Client: The target is a DUF2442 domain-containing protein from Herbaspirillum, possibly just one domain of it, and the binder is a nanobody.

Target sequence: MRWEVVELKQCGKYALQVRFRDGMEGSVRFLPSFFRGVFAELQDPAQFSRVRLVDGVVTWPGELDLAPDAMHDEIKRNGQWLLA

Starting nanobody: QVQLQESGGGLVQAGGSLRLSCAASGRTDLIQAMGWFRKAPGKEREFVAAIGLSGDSTYYADSVKGRFAFSRDNAKNTVYLQMNSLKPEDTAVYYCVAVVRKAGRRSNGNFKNYWGQGTQVTVSS

Computed backbone of the complex, before any changes:
């Protein structure tokens, strides 16, 4: 079964709250050092705020996304996923 | 692959100070950042502070800015959190976290977090 995100909300600068189809909830937080390479434009808060769900995947314009399986695994352990 | 050991927690009166340490061992060459979260009873884990290893940039939650100072000893793979002007609302278990890149692919963000066991900080009024 593929892990699907069913709710997504930005909860501050560079932080997201998510809920999966199985009911699990948690937070994803980005340190500014994460925003390099293909993700560099997301350091602009206006670009970061364009996050949305596409077929259960947290996605930004330009086909930038976060792996839902990795997200589910990290949140399952501690309710948090820190990216840097 | 990475093990974290926190120390330095304890009981302190409001206005006091504590210094937390987090020593990393194992595959420390893979660590991209280190940081601190805290969990108070009845609350979710909360970001406190972090340091990015490529530039030694430090980041703080608004609730601790100006009171907490993060530093790193590169030679010892150890980070420190100096906590000054402590308040009862700072009472929590403080957890060290290390961010490790698991795969080279940038687009899917394969970063694994390793967590310490936590150290209790109690601030009495």
């Amino acid at each position: 079964m593929r892990w699907e995100v069913v709710e997504l909300k930005q909860c501050g600068k560079y932080a997201l709250q998510v809920r999966f189809r199985d009911g699990m909830e948690g937070s994803v937080r980005f340190l500014p050092s994460f925003f390099r390479g293909v993700f560099a434009e997301l350091q602009d808060p206006a670009q970061f705020s364009r996050v949305r769900l596409v077929d259960g995947v947290v996605t930004w314009p330009g086909e930038l996304d976060l792996a839902p399986d990795a997200m589910h695994d990290e949140i399952k352990r501690n309710g948090q996923w820190l990216l840097a | 692959q990475v093990q974290l050991q926190e120390s330095g927690g304890g009981l302190v009166q409001a206005g006091g100070s504590l210094r937390l340490s987090c020593a990393a061992s194992g595959r420390t060459d893979l660590i991209q950042a280190m940081g601190w979260f805290r969990k108070a009873p009845g609350k979710e884990r909360e970001f406190v502070a972090a340091i990015g290893l490529s530039g030694d940039s430090t980041y703080y939650a608004d609730s601790v800015k100006g009171r907490f100072a993060f530093s790193r000893d590169n030679a010892k793979n150890t980070v420190y959190l100096q906590m000054n002007s402590l308040k009862p609302e700072d009472t929590a278990v403080y957890y060290c976290v290390a961010v490790v890149r698991k795969a080279g692919r940038r687009s899917n963000g394969n970063f694994k977090n390793y967590w310490g066991q936590g150290t209790q900080v109690t601030v009495s009024s």

What is the site like?

Consultant: It combines hydrophobic target residues, including Phe34 and Trp81 through Ala84, with charged ones such as Arg36, Asp65 and Glu74. The nanobody meets it mainly through CDR3 and framework residues, numbered sequentially along the chain. All structures and binding outcomes here are computed predictions, not measurements.

Client: How does Gly109Leu with Lys112Arg, both in CDR3, look for binding?

Consultant: Poor; predicted binding deteriorates. Gly109 grazes target Trp81, whereas leucine finds no steady partner. Arg112 keeps lysine's salt bridge to target Glu74 and lies against the like-charged Arg77. Neither substitution can be blamed alone, and the starting design remains the current lead.

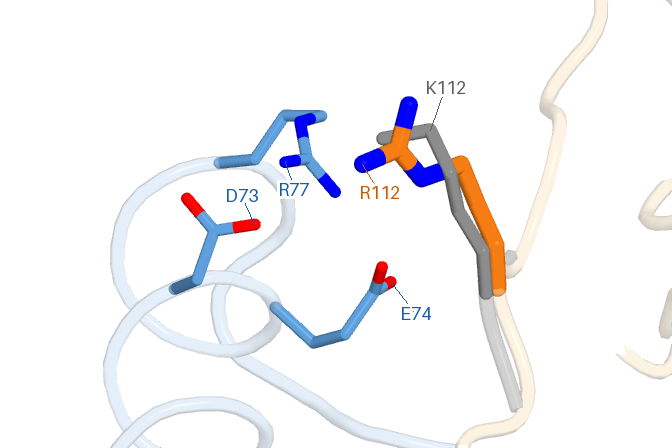
Lys112Arg near target Asp73, Glu74 and Arg77, with the old side chain gray, the new one orange and target residues blue. These views use one predicted model apiece and draw its polar contacts as dashes; the discussion ignores those that don't recur across predictions.

Client: Would you tag Lys112Thr better, worse or a tie?

Consultant: Worse, by prediction. Threonine hydrogen-bonds to target Glu74 and Arg77 but gives up the salt bridge. A long, positive side chain may suit this spot better, despite the neighboring positive charge.

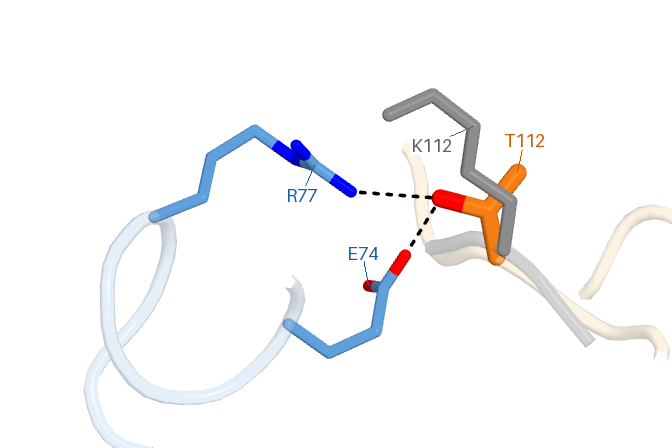
Lys112Thr with target Glu74 and Arg77.

Client: What does Val99Leu, in CDR3, do to binding?

Consultant: It greatly weakens predicted binding. Valine nestles against target Leu82 and Ala84, while the leucine variant has no reliable pose. Leucine is also hydrophobic, so its extra length or different branching is the likely trouble.

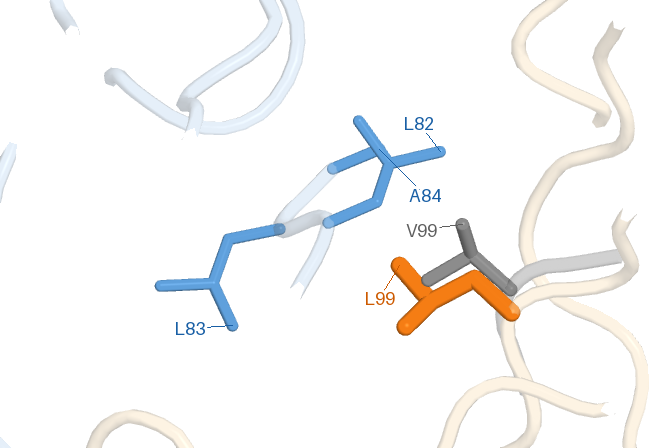
Val99Leu with target Leu82, Leu83 and Ala84.

Client: Does Ser107Arg, also in CDR3, cost us anything?

Consultant: No, it gains predicted binding and becomes the current lead. Serine only brushes target Asp65. Arginine lies along target Val38 and Leu64, and its backbone hydrogen-bonds with that of Asp65. Its long hydrocarbon stem plausibly covers hydrophobic surface beyond serine's reach. Elsewhere, binder Gln32, Val97 and Val99 gain contacts with target Arg36, Leu82 and Leu83, respectively, while binder Arg45 loses its links to target Asn78 and Gln80.

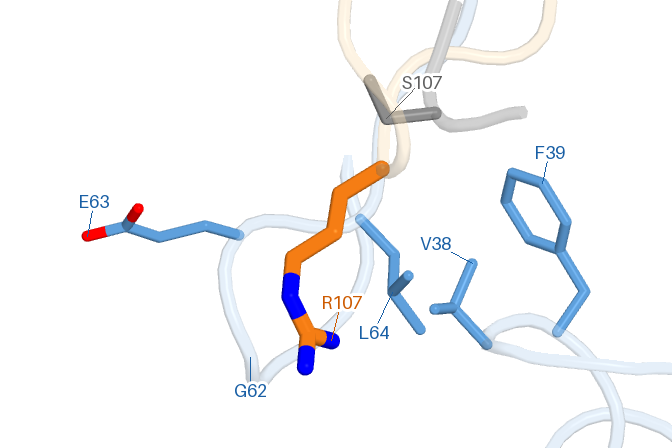
Ser107Arg with target Val38, Phe39, Gly62, Glu63 and Leu64.

Client: Evaluate Val99Thr with Arg105Gly, both in CDR3.

Consultant: Predicted affinity falls sharply, with no dependable pose. In the current lead, Val99 touches target Leu82, Leu83 and Ala84, while Arg105 forms a salt bridge with target Asp65 and a hydrogen bond to Glu63's backbone. Threonine brings a hydroxyl to a hydrophobic patch and glycine removes the charge; either could matter.

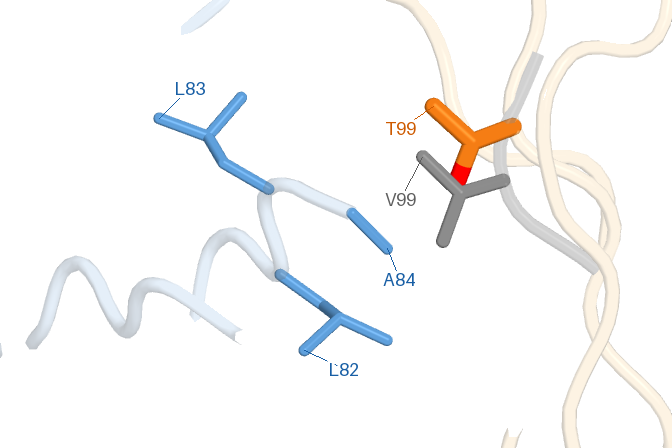
Val99Thr with target Leu82, Leu83 and Ala84.

Client: How does Tyr59Phe in CDR2 with Val97Ser in CDR3 look?

Consultant: Very poor; modelled binding deteriorates markedly. The ring at 59 shifts from target Pro32 to Ser33. Ser97 loses valine's contact with target Leu82, and binder Val99 leaves target Leu83. I suspect the thinner hydrophobic cover, but the pair doesn't separate the causes.

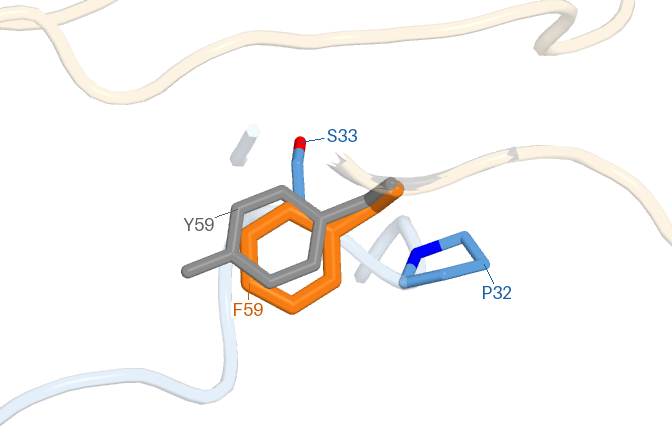
Tyr59Phe with target Pro32 and Ser33, the old binder laid onto the new pose.

Client: Better, worse or a tie for Phe111Leu, in CDR3?

Consultant: Far worse, as predicted binding goes. Phenylalanine sits among target Phe34, Trp81 and Leu83. Leucine keeps the backbone hydrogen bond to Trp81 but no longer packs against that residue. Some contacts appear elsewhere, but binder Phe37 and Val97 both lose target Leu82. Leucine probably fills this space less well than a flat ring.

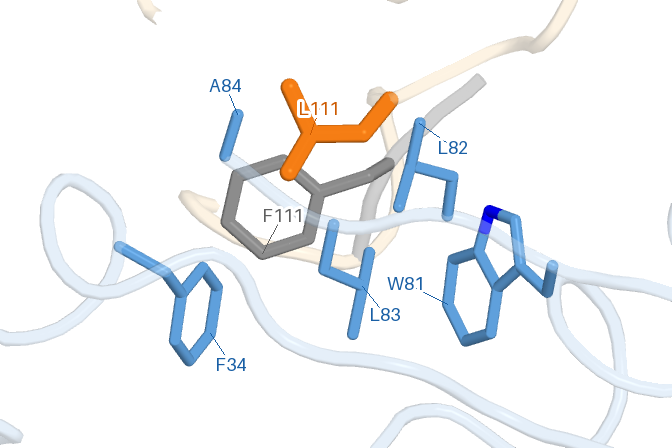
Leu111 replacing Phe111 beside target Phe34 and Trp81 through Ala84.

Client: What does Phe111Trp do?

Consultant: It weakens predicted binding. Tryptophan keeps phenylalanine's partners, reaches target Phe39 and hydrogen-bonds to the backbone of target Ala84. However, binder Val97 and Trp115 lose target Leu82, and binder Arg107 loses target Val38. The larger ring may win its own contacts by displacing its neighbors.

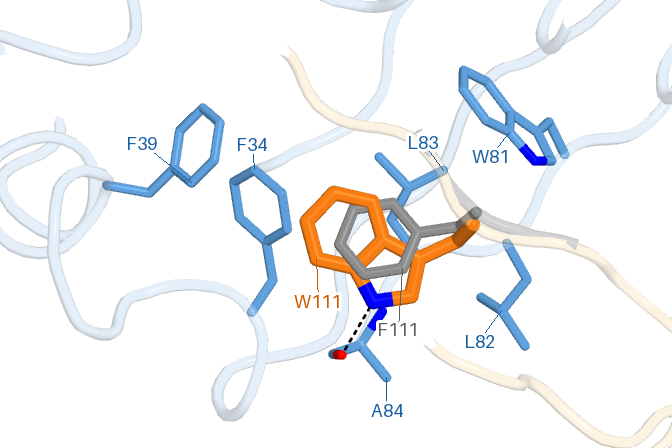
Phe111Trp with target Phe34, Phe39 and Trp81 through Ala84.

Client: Does Phe111Tyr with Asn113Tyr, both in CDR3, cost us anything?

Consultant: Yes, much predicted binding is lost, and no trustworthy pose emerges. In the current lead, Asn113 hydrogen-bonds through its backbone to target Glu74, and both touches target Leu82 and bonds to its backbone. A bulky ring could disrupt that, or the added hydroxyl at 111 could fit badly among hydrophobic neighbors.

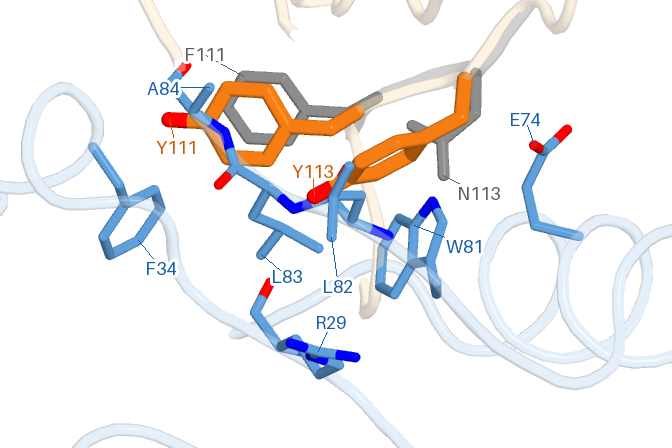
Phe111Tyr and Asn113Tyr laid onto the earlier design's pose, with target Arg29, Phe34, Glu74 and Trp81 through Ala84.

Client: Evaluate Ala50Ser in CDR2 with Arg105Asn.

Consultant: There is no discernible effect on predicted affinity, so the current lead stays. Position 50 only skims target Leu31, and as serine also Pro32. Asn105 loses arginine's links to target Glu63 and Asp65, so those appear dispensable here, unless the serine compensates.

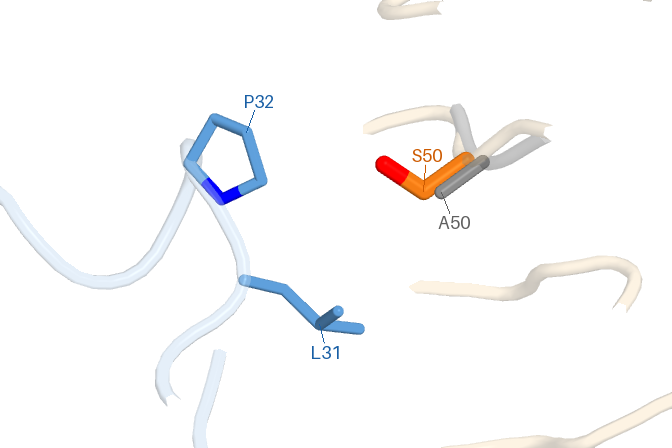
Ala50Ser with target Leu31 and Pro32.

Client: How does Arg105Tyr look?

Consultant: Poor; predicted binding deteriorates. Tyrosine loses the same links to target Glu63 and Asp65 and makes no lasting replacement. Since the asparagine variant loses them too and ties, charge alone doesn't explain this. The bulky ring may suit the loop poorly.

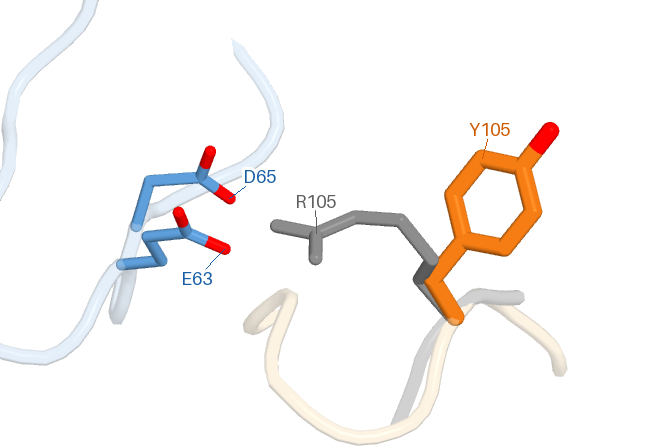
Arg105Tyr with target Glu63 and Asp65.

Client: Which tag does Ser57Asn, in CDR2, get?

Consultant: A predicted tie, and it isn't kept. Neither side chain makes steady contact with the target, so exchanging these small polar residues probably leaves the interface undisturbed.

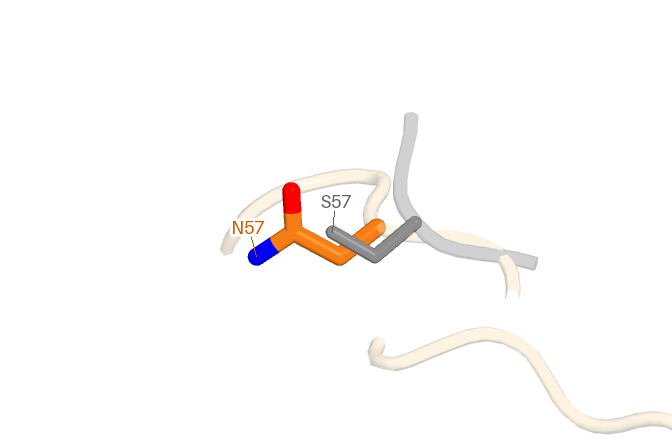
Ser57Asn, with no target residue close enough to be drawn.

Client: What does Val99Leu do now that Arg107 is present?

Consultant: It again weakens predicted binding severely, leaving no credible pose. Valine here touches target Leu82, Leu83 and Ala84. The same result in both backgrounds suggests a snug fit that needs valine's compact shape.

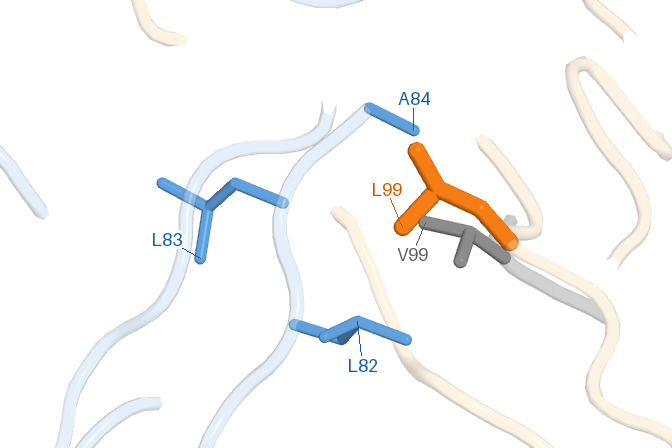
Val99Leu laid onto the earlier design's pose, with target Leu82, Leu83 and Ala84.

Client: Does Gly109Ala with Lys112Arg cost us anything?

Consultant: No, predicted binding improves, and this becomes the current lead. Ala109 preserves glycine's backbone hydrogen bonds with target Asp65 and Ala67, while its methyl group meets target Phe34, Phe39 and Leu66. Arg112 keeps lysine's contacts, including the salt bridge to target Glu74. Filling a small hydrophobic hollow is the likelier cause, though neither substitution is isolated. Leucine at 109 may be too large, but that variant also lacks Arg107.

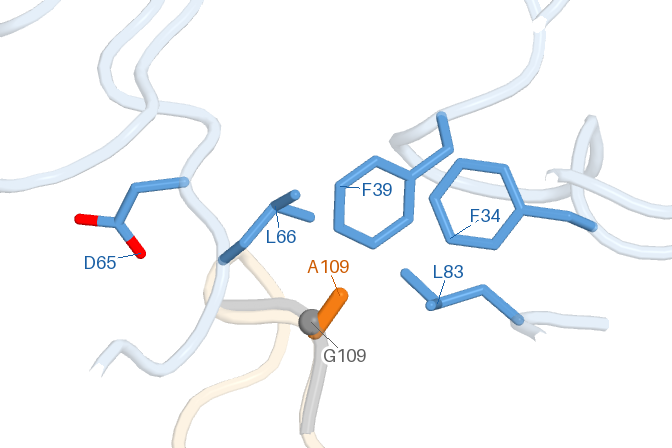
Gly109Ala with target Phe34, Phe39, Asp65, Leu66 and Leu83.

Client: Evaluate Ala33Val, in CDR1.

Consultant: Predicted affinity decreases. Alanine faintly touches target Ser33 and Ala84, and valine faintly touches Arg36 and Ala84. Despite gains elsewhere, binder Gln32 loses its hydrogen bond to target Arg36, and binder Val97 and Val99 lose target Leu82. The added bulk seems to unsettle nearby contacts.

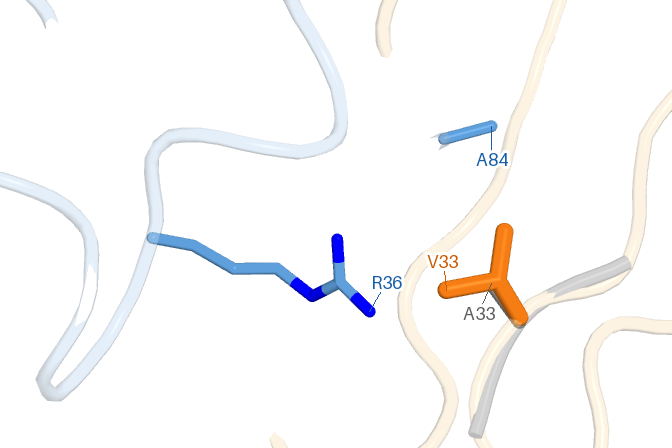
Ala33Val with target Arg36 and Ala84, the old binder laid onto the new pose.

Client: How does Gln32Asn in CDR1 with Arg105Ser look?

Consultant: Poor; modelled binding deteriorates. The shorter Asn32 hydrogen-bonds to the backbone of target Ala84 instead of to Arg36, and Ser105 drops the salt bridge to target Asp65. Glutamine's reach may matter, but either substitution could be responsible.

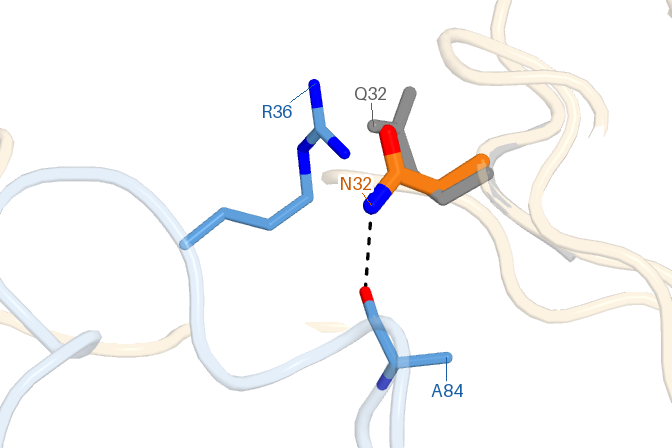
Gln32Asn with target Arg36 and Ala84.

Client: Better, worse or a tie for Asn108Arg, in CDR3?

Consultant: A tie in predicted binding, so the current lead stands. Arginine still touches target Ala67 and replaces asparagine's hydrogen bond to target Asp65 with a salt bridge. Meanwhile, binder Arg105 loses its own bridge to Asp65, so the acid seems merely to change partners.

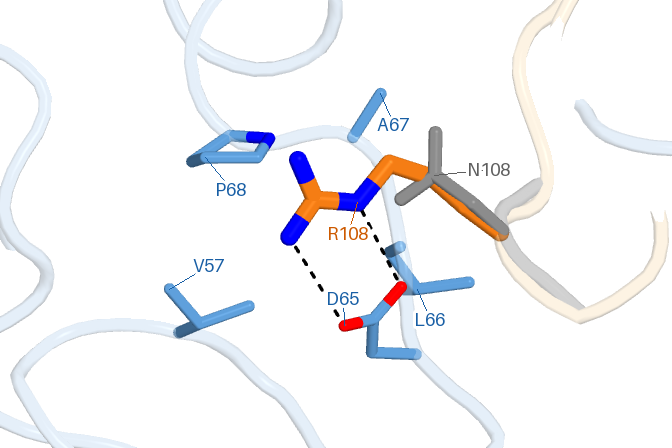
Asn108Arg with target Val57, Asp65, Leu66, Ala67 and Pro68.

Client: What does Tyr59Ser do?

Consultant: Nothing notable; predicted binding holds steady, and it isn't kept. Tyrosine rests against target Pro32, which serine scarcely reaches, and binder Arg112 loses its salt bridge to target Glu74. Neither contact seems essential here. That makes Val97Ser the stronger suspect in its earlier pairing with Tyr59Phe, without proving it.

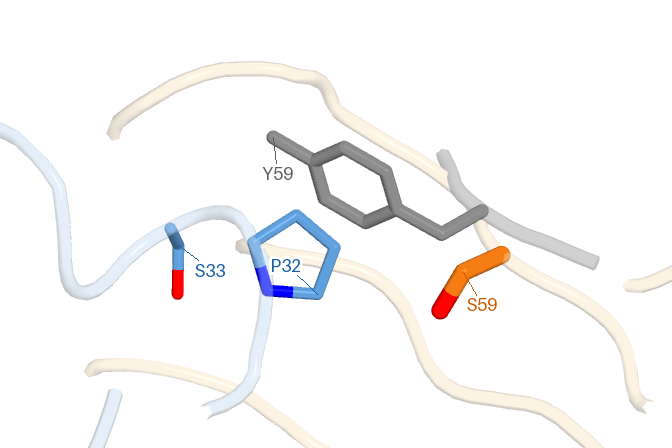
Tyr59Ser with target Pro32 and Ser33.

Client: Which design is best overall?

Consultant: The one carrying Ser107Arg, Gly109Ala and Lys112Arg. It is predicted to bind far better than the start, with a confidently modelled interface.

Final sequence: QVQLQESGGGLVQAGGSLRLSCAASGRTDLIQAMGWFRKAPGKEREFVAAIGLSGDSTYYADSVKGRFAFSRDNAKNTVYLQMNSLKPEDTAVYYCVAVVRKAGRRRNANFRNYWGQGTQVTVSS

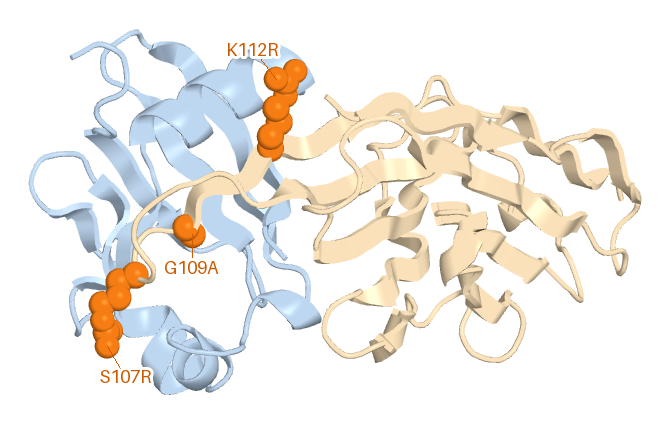
The whole final complex, target pale blue and binder pale orange, with side chains that differ from the start as orange spheres.

Client: So what does this target want from a binder?

Consultant: The predictions favor a CDR3 with closely fitted hydrophobic side chains and backbone hydrogen bonds to target Asp65, Ala67 and Trp81. They favor valine at binder 99 against target Leu82 through Ala84, probably valine at 97 as well, and phenylalanine at 111 against target Phe34 and Leu83. Arginine suits 107, lying along target Val38 and Leu64, and alanine appears to suit the hollow at 109.

Around that core, they support keeping binder Gln32 near target Arg36, Asn113 against target Leu82, and a positive residue at 112 near target Glu74, though the evidence is less clean. Binder positions 50, 57, 59 and 108 tolerate some change, and an extra salt bridge to target Asp65 shows no net benefit.

The predictions argue against leucine at 99, leucine or tryptophan at 111, valine at 33, tyrosine at 105 and threonine at 112. Above all, avoid side chains that gain local contacts while loosening the binder's hold on the target's hydrophobic strand around Leu82.